Inositol monophosphatase from Sulfolobaceae presents a binder with a mixed chemical problem at the site studied here. Its helices carry leucines interspersed with asparagines, and the neighbouring loops carry aspartates, an arginine and exposed backbone. A binder must cover the greasy parts while compensating any polar groups that it strips of water.

The target sequence: MREVLVKITKEIISFLYEEKDKQGIDKIIGKHGNDVTRVIDKKSEELIFDRLNHSGYKFMFVSEEAGVVNKENYEYIAIIDPLDGSTNYLNGIPWSSVSIAVYRRGEKDILSSFTGVVGNIFTKKIYSYDENFSYIDEEKISTPHPPDRLLILAYFSRSRLLSVKNFLDSLNADYKIRSLGSASLDMILVCTGKASIYFDVRGKLRNVDVAASSNFCKRLGIIPRNSRLEEIRVGIEKVEQIQEIILSSDQNLLNLIALSLQKA

The starting nanobody: QVQLQESGGGLVQAGGSLRLSCAASGSISNIVMMGWYRQAPGKQRELLASINGNGQTIYADSVKDRFTISRDNAKNTVYLQINSLKPEDTAVYYCNSFTIDKSGKINRYWGQGTQVTVSS

Predicted starting complex, target first:
């Protein structure tokens, strides 16, 4: 199945790359509270559904725009983010992705995916995993060496400012902090040894945003956690919100951020 | 560079106690966090407890009721009090330090370990 997902994702990211400069792709066609669905989001999603439906596998879809799309008879659940970092994509910031995580019927937890893929729309790099391994452009990778330079990928709201300040104060140095705008690609930076820590404590992420990247990281021994350092536990049968996610290959950075978040 | 020296391990009977020590020397001003880990034969190394420069502590659930981490800043030494010892606590116990220098460079230092053996 992994090779089929890789082929599909290459098609989707090529489509999205060619569409990025076309007129009308940003038109709003739906709303869900403060969230909007744009033409390009729906086009990406529909193309993904079409390719998966013609793959020879039977899926139920859980997707950002459509929600749950039931089939009469399915064996797998596909968790889909058809355009992660859509603001980046529409504004020409080259940090946006497509992600697909696949689960067997009866699985219940976000970390139980057996195969999946994240495709970078702008670099064309493909990040994928099977039951045991993670791959970059079909090359198997091993657990990276932890980075030796502090780079922080961080997302937080006003209500968490004091906790984040306390974390930053606990560091003995100047630091580089980024909010790059794609959760899946930020997590991949951590899990490939390029960034020190990723955290999002806004309460705005959803399972579709992080399902594939979380399982990619898991094969590398790097597990997404909450502020109590417990593995994240999120369902897969509908779109669900995630309150807190912390990801680092470094136990010390995990401990520092957890101490700061638990003690406001 | 930071050097870490563990001490205080040994043979103890079940129900007993030990106090492990980890003395830090060298470029100690860059230490942000110190911790205790253990590794039993055939198992992965596991975190037991950590302490930061402000004295805040984290414990693994498996040991939080029996183990206490503390720090003596004047001696640059971190202690692990390990009580109510069980045969399954038998392992090599490692001290770790986490440093960040002024330029943002991260270094991670390990001691050589101290053996704790708990007889039944």
């Amino acid at each position: 199945m992994r090779e089929v997902l890789v082929k599909i994702t290459k098609e989707i990211i090529s489509f999205l790359y060619e569409e990025k400069d076309k007129q009308g792709i940003d038109k709003i066609i739906g709303k869900h509270g403060n969230d909007v669905t744009r033409v390009i989001d729906k086009k990406s999603e529909e193309l993904i559904f079409d390719r998966l439906n013609h793959s020879g596998y039977k899926f139920m879809f859980v997707s950002e725009e459509a929600g749950v799309v039931n089939k009469e008879n399915y064996e797998y659940i596909a968790i889909i983010d058809p355009l992660d970092g859509s603001t980046n994509y529409l504004n020409g910031i080259p940090w946006s992705s497509v992600s697909i995580a696949v689960y067997r019927r009866g699985e219940k937890d976000i970390l139980s995916s057996f195969t999946g893929v994240v495709g970078n729309i702008f670099t064309k790099k493909i990040y994928s995993y099977d039951e045991n391994f993670s791959y970059i452009d079909e090359e198997k990778i091993s657990t990276p060496h932890p980075p030796d330079r502090l780079l922080i990928l961080a997302y937080f709201s006003r209500s968490r400012l004091l906790s984040v300040k306390n974390f930053l104060d606990s560091l003995n140095a100047d630091y580089k902090i980024r909010s790059l705008g794609s959760a899946s690609l930020d997590m991949i930076l951590v899990c490939t040894g390029k960034a020190s820590i990723y955290f999002d404590v806004r309460g705005k992420l959803r399972n579709v945003d992080v399902a594939a990247s979380s399982n990619f990281c898991k094969r590398l021994g790097i597990i997404p956690r909450n502020s109590r350092l417990e593995e994240i536990r999120v369902g897969i049968e509908k779109v669900e919100q995630i309150q807190e996610i912390i990801l680092s290959s470094d136990q010390n950075l995990l401990n520092l951020i957890a101490l700061s978040l638990q003690k406001a | 560079q930071v050097q870490l020296q563990e001490s205080g391990g040994g043979l103890v009977q079940a129900g007993g106690s030990l106090r492990l020590s980890c003395a830090a020397s060298g470029s100690i001003s860059n230490i942000v966090m110190m911790g205790w880990y253990r590794q039993a034969p055939g198992k992965q190394r596991e975190l037991l407890a950590s302490i930061n420069g402000n004295g805040q502590t984290i414990y693994a659930d498996s040991v939080k009721d029996r183990f206490t981490i503390s720090r003596d800043n004047a001696k640059n030494t971190v202690y692990l009090q390990i009580n109510s010892l069980k045969p399954e606590d038998t392992a090599v116990y490692y001290c770790n330090s986490f440093t960040i220098d002024k330029s943002g460079k991260i270094n991670r230092y390990w001691g050589q370990g101290t053996q704790v053996t708990v007889s039944s």

Every structure and binding effect described here was computed, not measured. In the starting model, the nanobody's Val32, Met33, Gln56 and Ile58 lay along the target helix bearing Asn255, Leu256 and Leu259, and its Ser50 hydrogen-bonded to Asn255. The third binding loop, CDR3, reached from that helix to the target loop running from Pro147 to Leu150. Each mutant was built on the current lead, initially this design, and compared with it.

Gly104Asn + Lys105Arg ranked higher and became the current lead. In CDR3, Asn104 kept glycine's backbone hydrogen bond with target Leu150, while its side chain added packing and a hydrogen bond to that residue's backbone. Arg105 gave up lysine's salt bridge to target Asp148 and settled against the like-charged Arg149. That exchange looked unfavourable, but the two mutations were not assessed separately here.

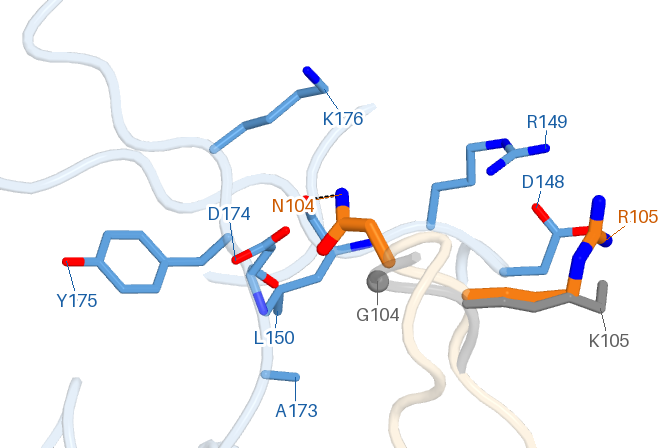
Gly104Asn + Lys105Arg beside target Asp148, Arg149 and Leu150, with old side chains in gray, new ones in orange and target residues in blue. Each close-up shows one of several predicted models, with close polar atoms joined by dashes; a bond that most other predictions lack is treated as absent in the text.

With Phe98Tyr + Arg108Tyr, computed binding went down sharply. In the lead's CDR3, Phe98 rested against target Asp250, Asn252 and Leu253, while Arg108 formed a salt bridge with Asp250 and a hydrogen bond to the Pro147 backbone. The mutant could not be placed reliably on the target. Burying a new hydroxyl at 98 or removing the positive charge at 108 could each have been costly.

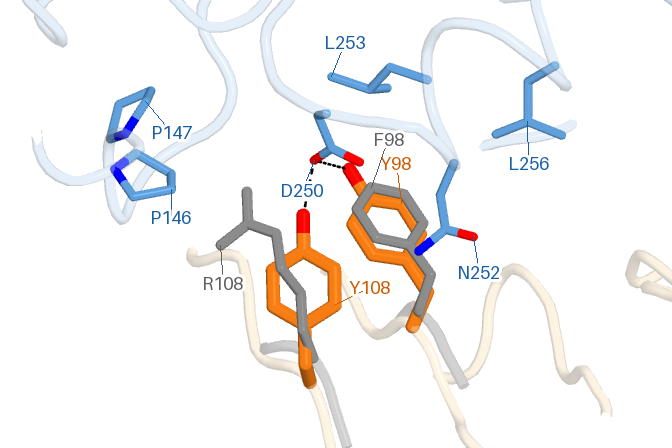
Phe98Tyr + Arg108Tyr with target Pro147, Asp250, Asn252 and Leu253.

Thr57Leu + Ile100Leu ranked far lower. Thr57, in CDR2, had only grazed target Leu259, whereas Ile100, in CDR3, had lain against Leu171 and Ala173. No dependable binding geometry emerged. Leucine matches isoleucine in size but branches farther from the backbone, so shape at 100 may have mattered, although the bulkier residue at 57 could also have been responsible.

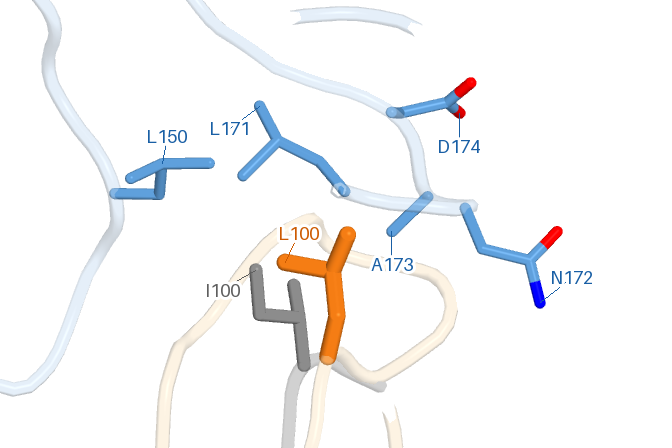
Ile100Leu laid onto the earlier design's pose, near target Leu150, Leu171 and Ala173.

Phe98Met + Arg108Leu brought a large fall in computed binding. Methionine offered a flexible chain where a flat ring had met target Asn252 and Leu253, and leucine could reproduce neither of arginine's polar links to Pro147 and Asp250. The new contacts were too uncertain to read, but the result suggested that hydrophobicity alone was insufficient at this pair of positions.

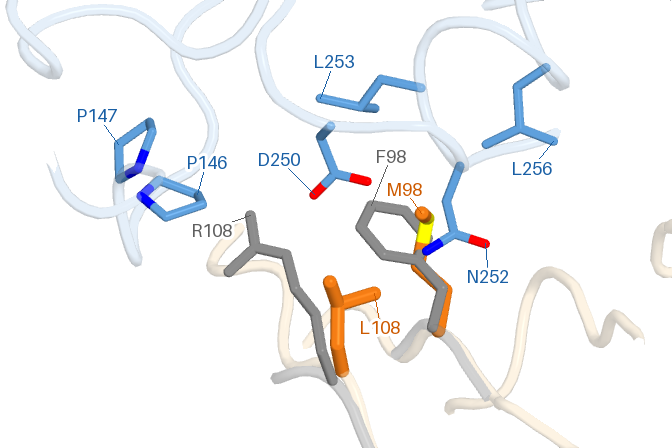
Phe98Met + Arg108Leu superimposed on the earlier pose, with target Pro147, Asp250 and Leu253.

The Gln56Gly + Asn104Trp mutant ranked lower. Trp104 retained the backbone bond to target Leu150 and spread across Arg149, Leu150, Asp174, Tyr175 and Lys176, while binder Ile100 gained contact with Leu150. In CDR2, glycine surrendered most of Gln56's contact with target Leu259. That loss, or the cost of covering charged groups with an indole ring, may have outweighed the larger footprint.

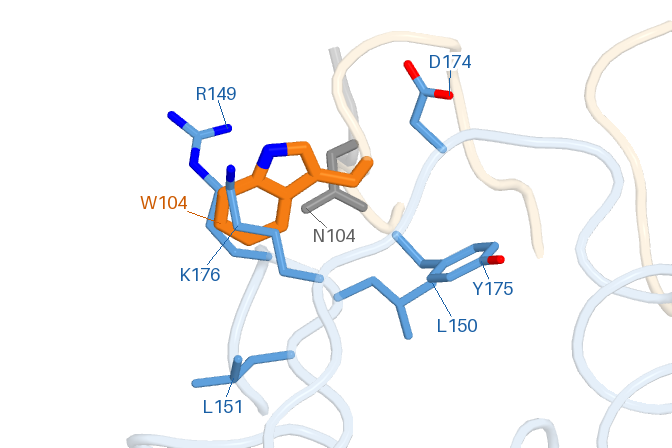
Asn104Trp among target Arg149, Leu150, Asp174, Tyr175 and Lys176.

For Phe98Ile + Arg108Leu, computed binding went down steeply. The model found no convincing placement for the nanobody. Once again, the cationic partner of target Asp250 was gone, along with the aromatic ring beside Leu253. A branched aliphatic residue at 98 did not rescue the combination with Leu108.

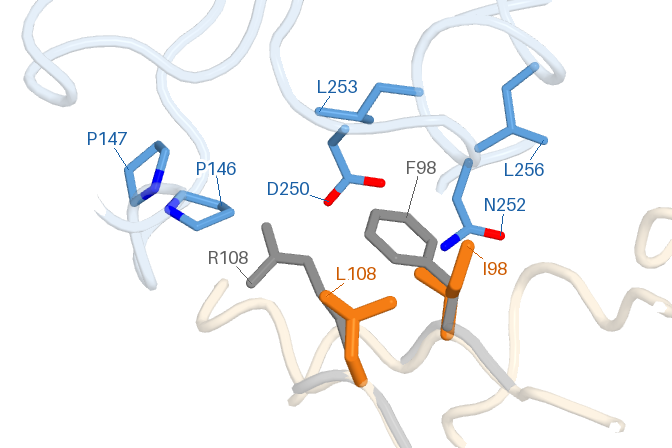
Phe98Ile + Arg108Leu overlaid on the earlier pose, beside target Pro147, Asp250 and Leu253.

Val32Ala + Phe98Ile also ranked much lower. Val32, in CDR1, had touched target Leu171 and Leu256, so both mutations trimmed nonpolar side chains facing the helices. The mutant's orientation was uncertain even though Arg108 remained. Weakening this hydrophobic patch therefore seemed enough to unsettle the interface.

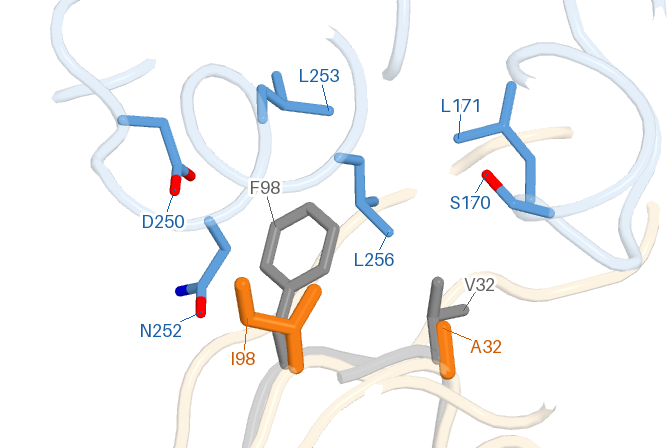
Val32Ala + Phe98Ile laid onto the earlier pose, with target Leu171, Leu253 and Leu256.

Ser50Tyr + Gln56Leu sent computed binding far down. These CDR2 positions had supplied a hydrogen bond to target Asn255 and packing against Leu259, respectively. Tyrosine retains a hydroxyl but holds it much farther out on a bulky ring, which may have crowded the helix. Without a trustworthy model of the complex, that explanation remained tentative.

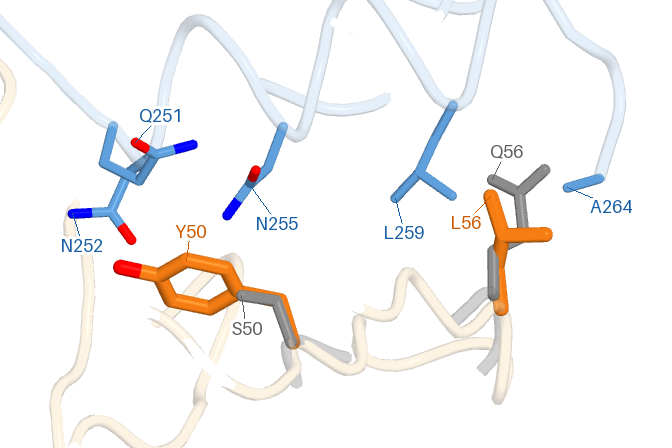
Ser50Tyr + Gln56Leu superimposed on the earlier pose, facing target Asn255 and Leu259.

Met33Leu + Thr57Ala + Asn104Gly ranked higher, and all three were carried forward alongside Arg105. In CDR1, Leu33 kept methionine's contact with target Leu256 and exchanged Asn255 for Asn252. Ala57, like threonine, only brushed Leu259. The restored Gly104 lost asparagine's side-chain contacts but preserved the backbone bond with target Leu150, suggesting that those extras were dispensable.

Elsewhere, binder Ile100 regained target Leu150 and binder Ser103 hydrogen-bonded to Arg149, while the nanobody's Val32 and Gln56 lost their packing against Leu256 and Leu259, respectively. Leucine, being less flexible than methionine, may have fitted the helix at a lower entropic cost, but no single mutation could be credited.

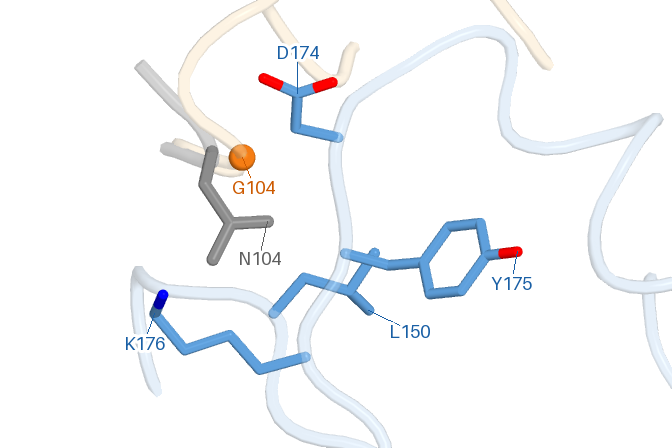
Asn104Gly beside target Leu150, Asp174, Tyr175 and Lys176.

Computed binding went down with Ser29Gln + Ile58Thr + Asp101Tyr. In CDR1, position 29 lost its backbone hydrogen bond to target Asn172 and found no lasting replacement. Thr58 still reached Leu259 but no longer Asn255, and Tyr101 stayed as marginal to target Ala173 as aspartate had been. Binder Val32 recovered Leu256 and Arg108 gained a salt bridge to Asp148, but Ser103 lost its bond to Arg149. The smaller, more polar residue at 58 plausibly covered the helix less well.

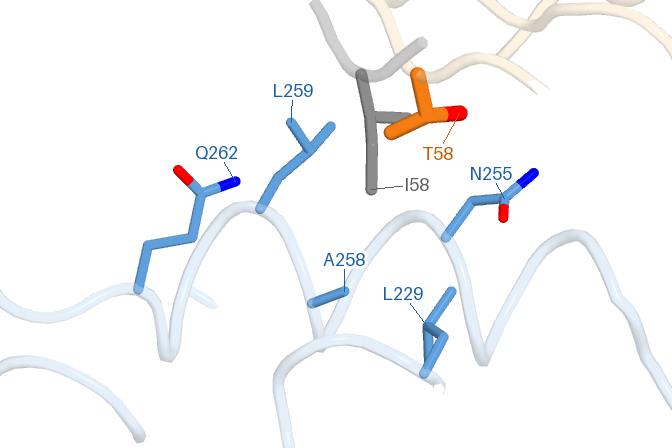
Ile58Thr next to target Asn255, Ala258 and Leu259.

Ile58Leu + Ile100Val ranked higher, making it the current lead. Leu58 kept target Leu259 but let go of Asn255, and Val100 kept Ala173 while withdrawing from Leu150 and Leu171. These losses did not explain the improvement. Chemically, both positions stayed hydrophobic, and valine preserved the branch next to the backbone that the earlier Leu100 had lacked.

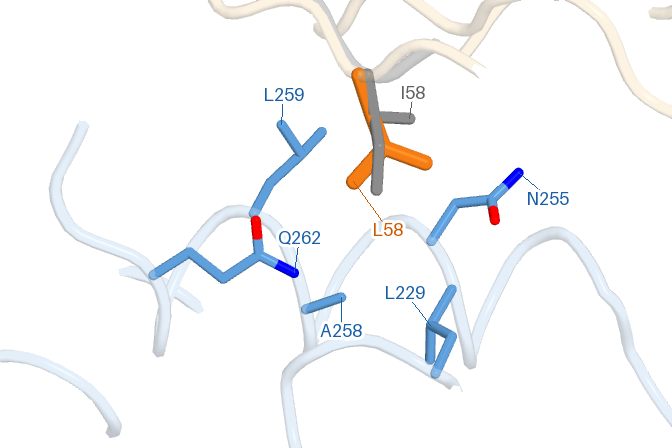
Ile58Leu with target Leu229, Asn255 and Leu259.

Ser29Thr + Phe98Leu ranked far below the current lead. Ser29 had by then made only glancing contact with target Asn172, whereas Phe98 had been nestled among Asp250, Asn252, Leu253 and Leu256. The mutant had no well-defined bound position. Loss of the ring was the likelier cause, since every mutant replacing Phe98 had fared similarly, though each also carried another mutation.

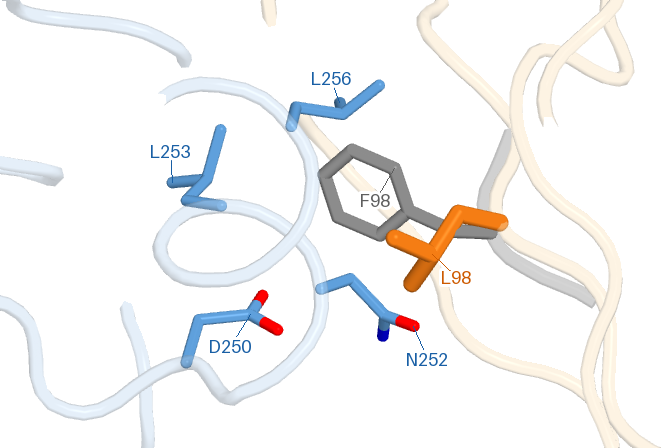
Phe98Leu overlaid on the earlier pose, among target Asp250, Asn252, Leu253 and Leu256.

With Gly53Arg + Asp101Thr, computed binding went up, and both mutations joined the current lead. Gly53, in CDR2, had made no persistent contact, but arginine's long side chain reached target Asn172 and lay against it. Thr101 remained at the fringe of Ala173, and binder Leu58 picked up Asn255. The added reach may have helped, as may the removal of a negative charge in the vicinity of target Asp174.

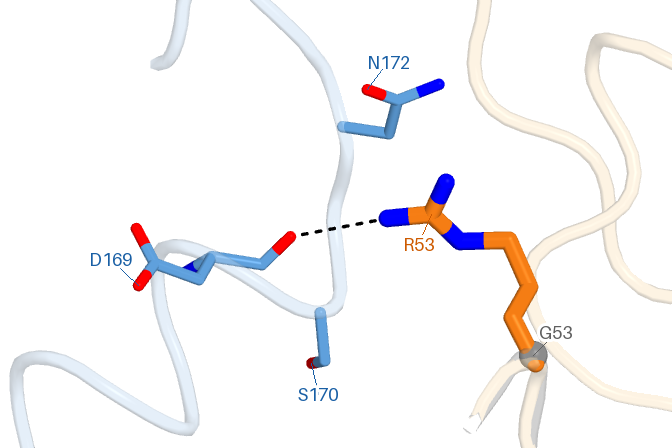
Gly53Arg near target Asp169, Ser170 and Asn172.

Ser103Asp + Ile106Arg ranked much lower. Ile106, in CDR3, had paired its backbone with that of target Asp148 and rested its side chain on Asp148 and Leu150. Arg106 instead bonded to the Pro147 backbone, leaned on Leu150 and Leu253, and formed a salt bridge with Asp250. Asp103 hardly engaged target Arg149.

Binder Asp61 gained a salt bridge to target Arg228, and Arg108 met Asn252. However, the nanobody's Gly104 lost its backbone bond with Leu150, Val32 left Leu171, and framework Leu47 left Gln251. The new charge pairs apparently could not compensate for the disrupted backbone pairing and packing.

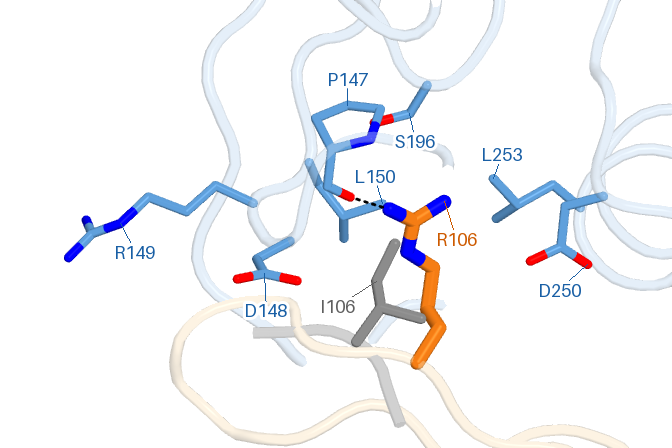
Ile106Arg with target Pro147, Asp148, Leu150 and Asp250.

Ser103Gly + Ile106Val lowered computed binding. Val106 preserved isoleucine's backbone bond and its contacts with target Asp148 and Leu150, while Gly103 made a backbone hydrogen bond to Arg149. Binder Leu33 gained Asn255, but Arg108 lost its bond to the target's Pro147 backbone. A shorter side chain may have filled the space less well, or glycine may have loosened the loop.

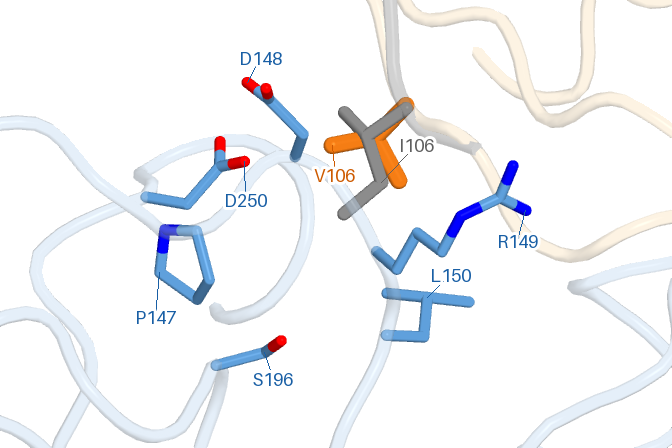
Ile106Val beside target Pro147, Asp148 and Leu150.

Gln56Asp + Ile106Arg ranked far lower. Where Gln56 had skimmed target Leu259, Asp56 formed a salt bridge with Lys263. Binder Lys102 gained another with Asp174, and Leu33 reached Asn255. Arg106 again traded the backbone bond with target Asp148 for links to Pro147 and Asp250, while binder Val32, Leu47 and Ser50 lost packing against Leu171, Gln251 and Asn255, respectively. Two large drops with different accompanying mutations pointed to Arg106, perhaps because it crowded a region already served by Arg108.

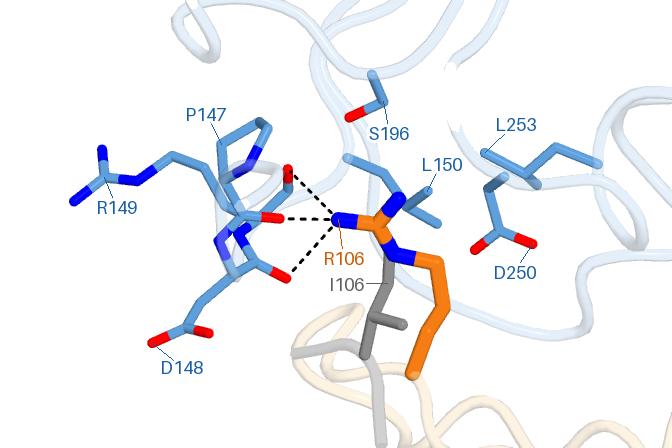
Ile106Arg among target Pro147, Asp148, Asp250 and Leu253.

The best design overall carried Met33Leu + Gly53Arg + Thr57Ala + Ile58Leu + Ile100Val + Asp101Thr + Lys105Arg. It ranked far higher than the starting nanobody, and its interface was predicted with confidence.

Its sequence: QVQLQESGGGLVQAGGSLRLSCAASGSISNIVLMGWYRQAPGKQRELLASINRNGQALYADSVKDRFTISRDNAKNTVYLQINSLKPEDTAVYYCNSFTVTKSGRINRYWGQGTQVTVSS

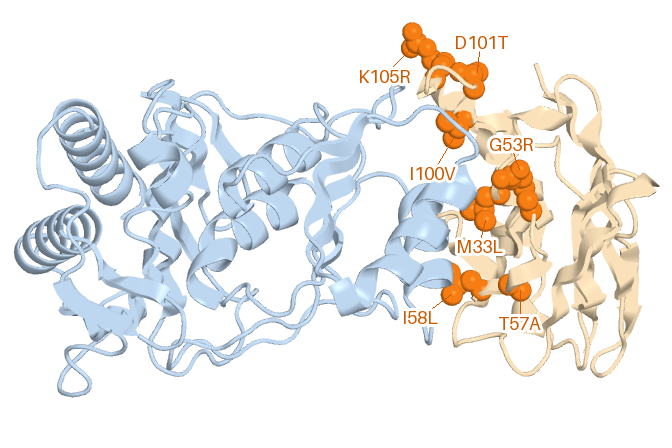
The whole final complex, with the target in pale blue, the binder in pale orange and side chains that differ from the start as orange spheres.

Against this target's helices, the predictions favoured closely fitted nonpolar side chains. The binder's Phe98 covered target Asn252, Leu253 and Leu256, supported by Val32 against Leu171, Leu33 against Asn252 and Leu256, and Leu58 against Asn255 and Leu259. A small serine at binder position 50 supplied the hydrogen bond to Asn255. Nearby, the favoured design placed a compact valine at 100 against target Ala173 and a long arginine at 53 against Asn172, although neither was tested alone.

Along the target's loops, the predictions favoured backbone pairing, with binder Lys102, Gly104 and Ile106 meeting target Asp174, Leu150 and Asp148, respectively. Glycine sufficed at 104, isoleucine was preferred at 106, and Arg108 provided a partner for both Asp250 and the Pro147 backbone, though it was only ever changed together with Phe98. The modelled results argued against replacing that pair, and against mutants with a bulky residue at 50 or 104, a small polar one at 58, or arginine at 106. Extra salt bridges did not raise computed binding when they came at the expense of backbone pairing and packing.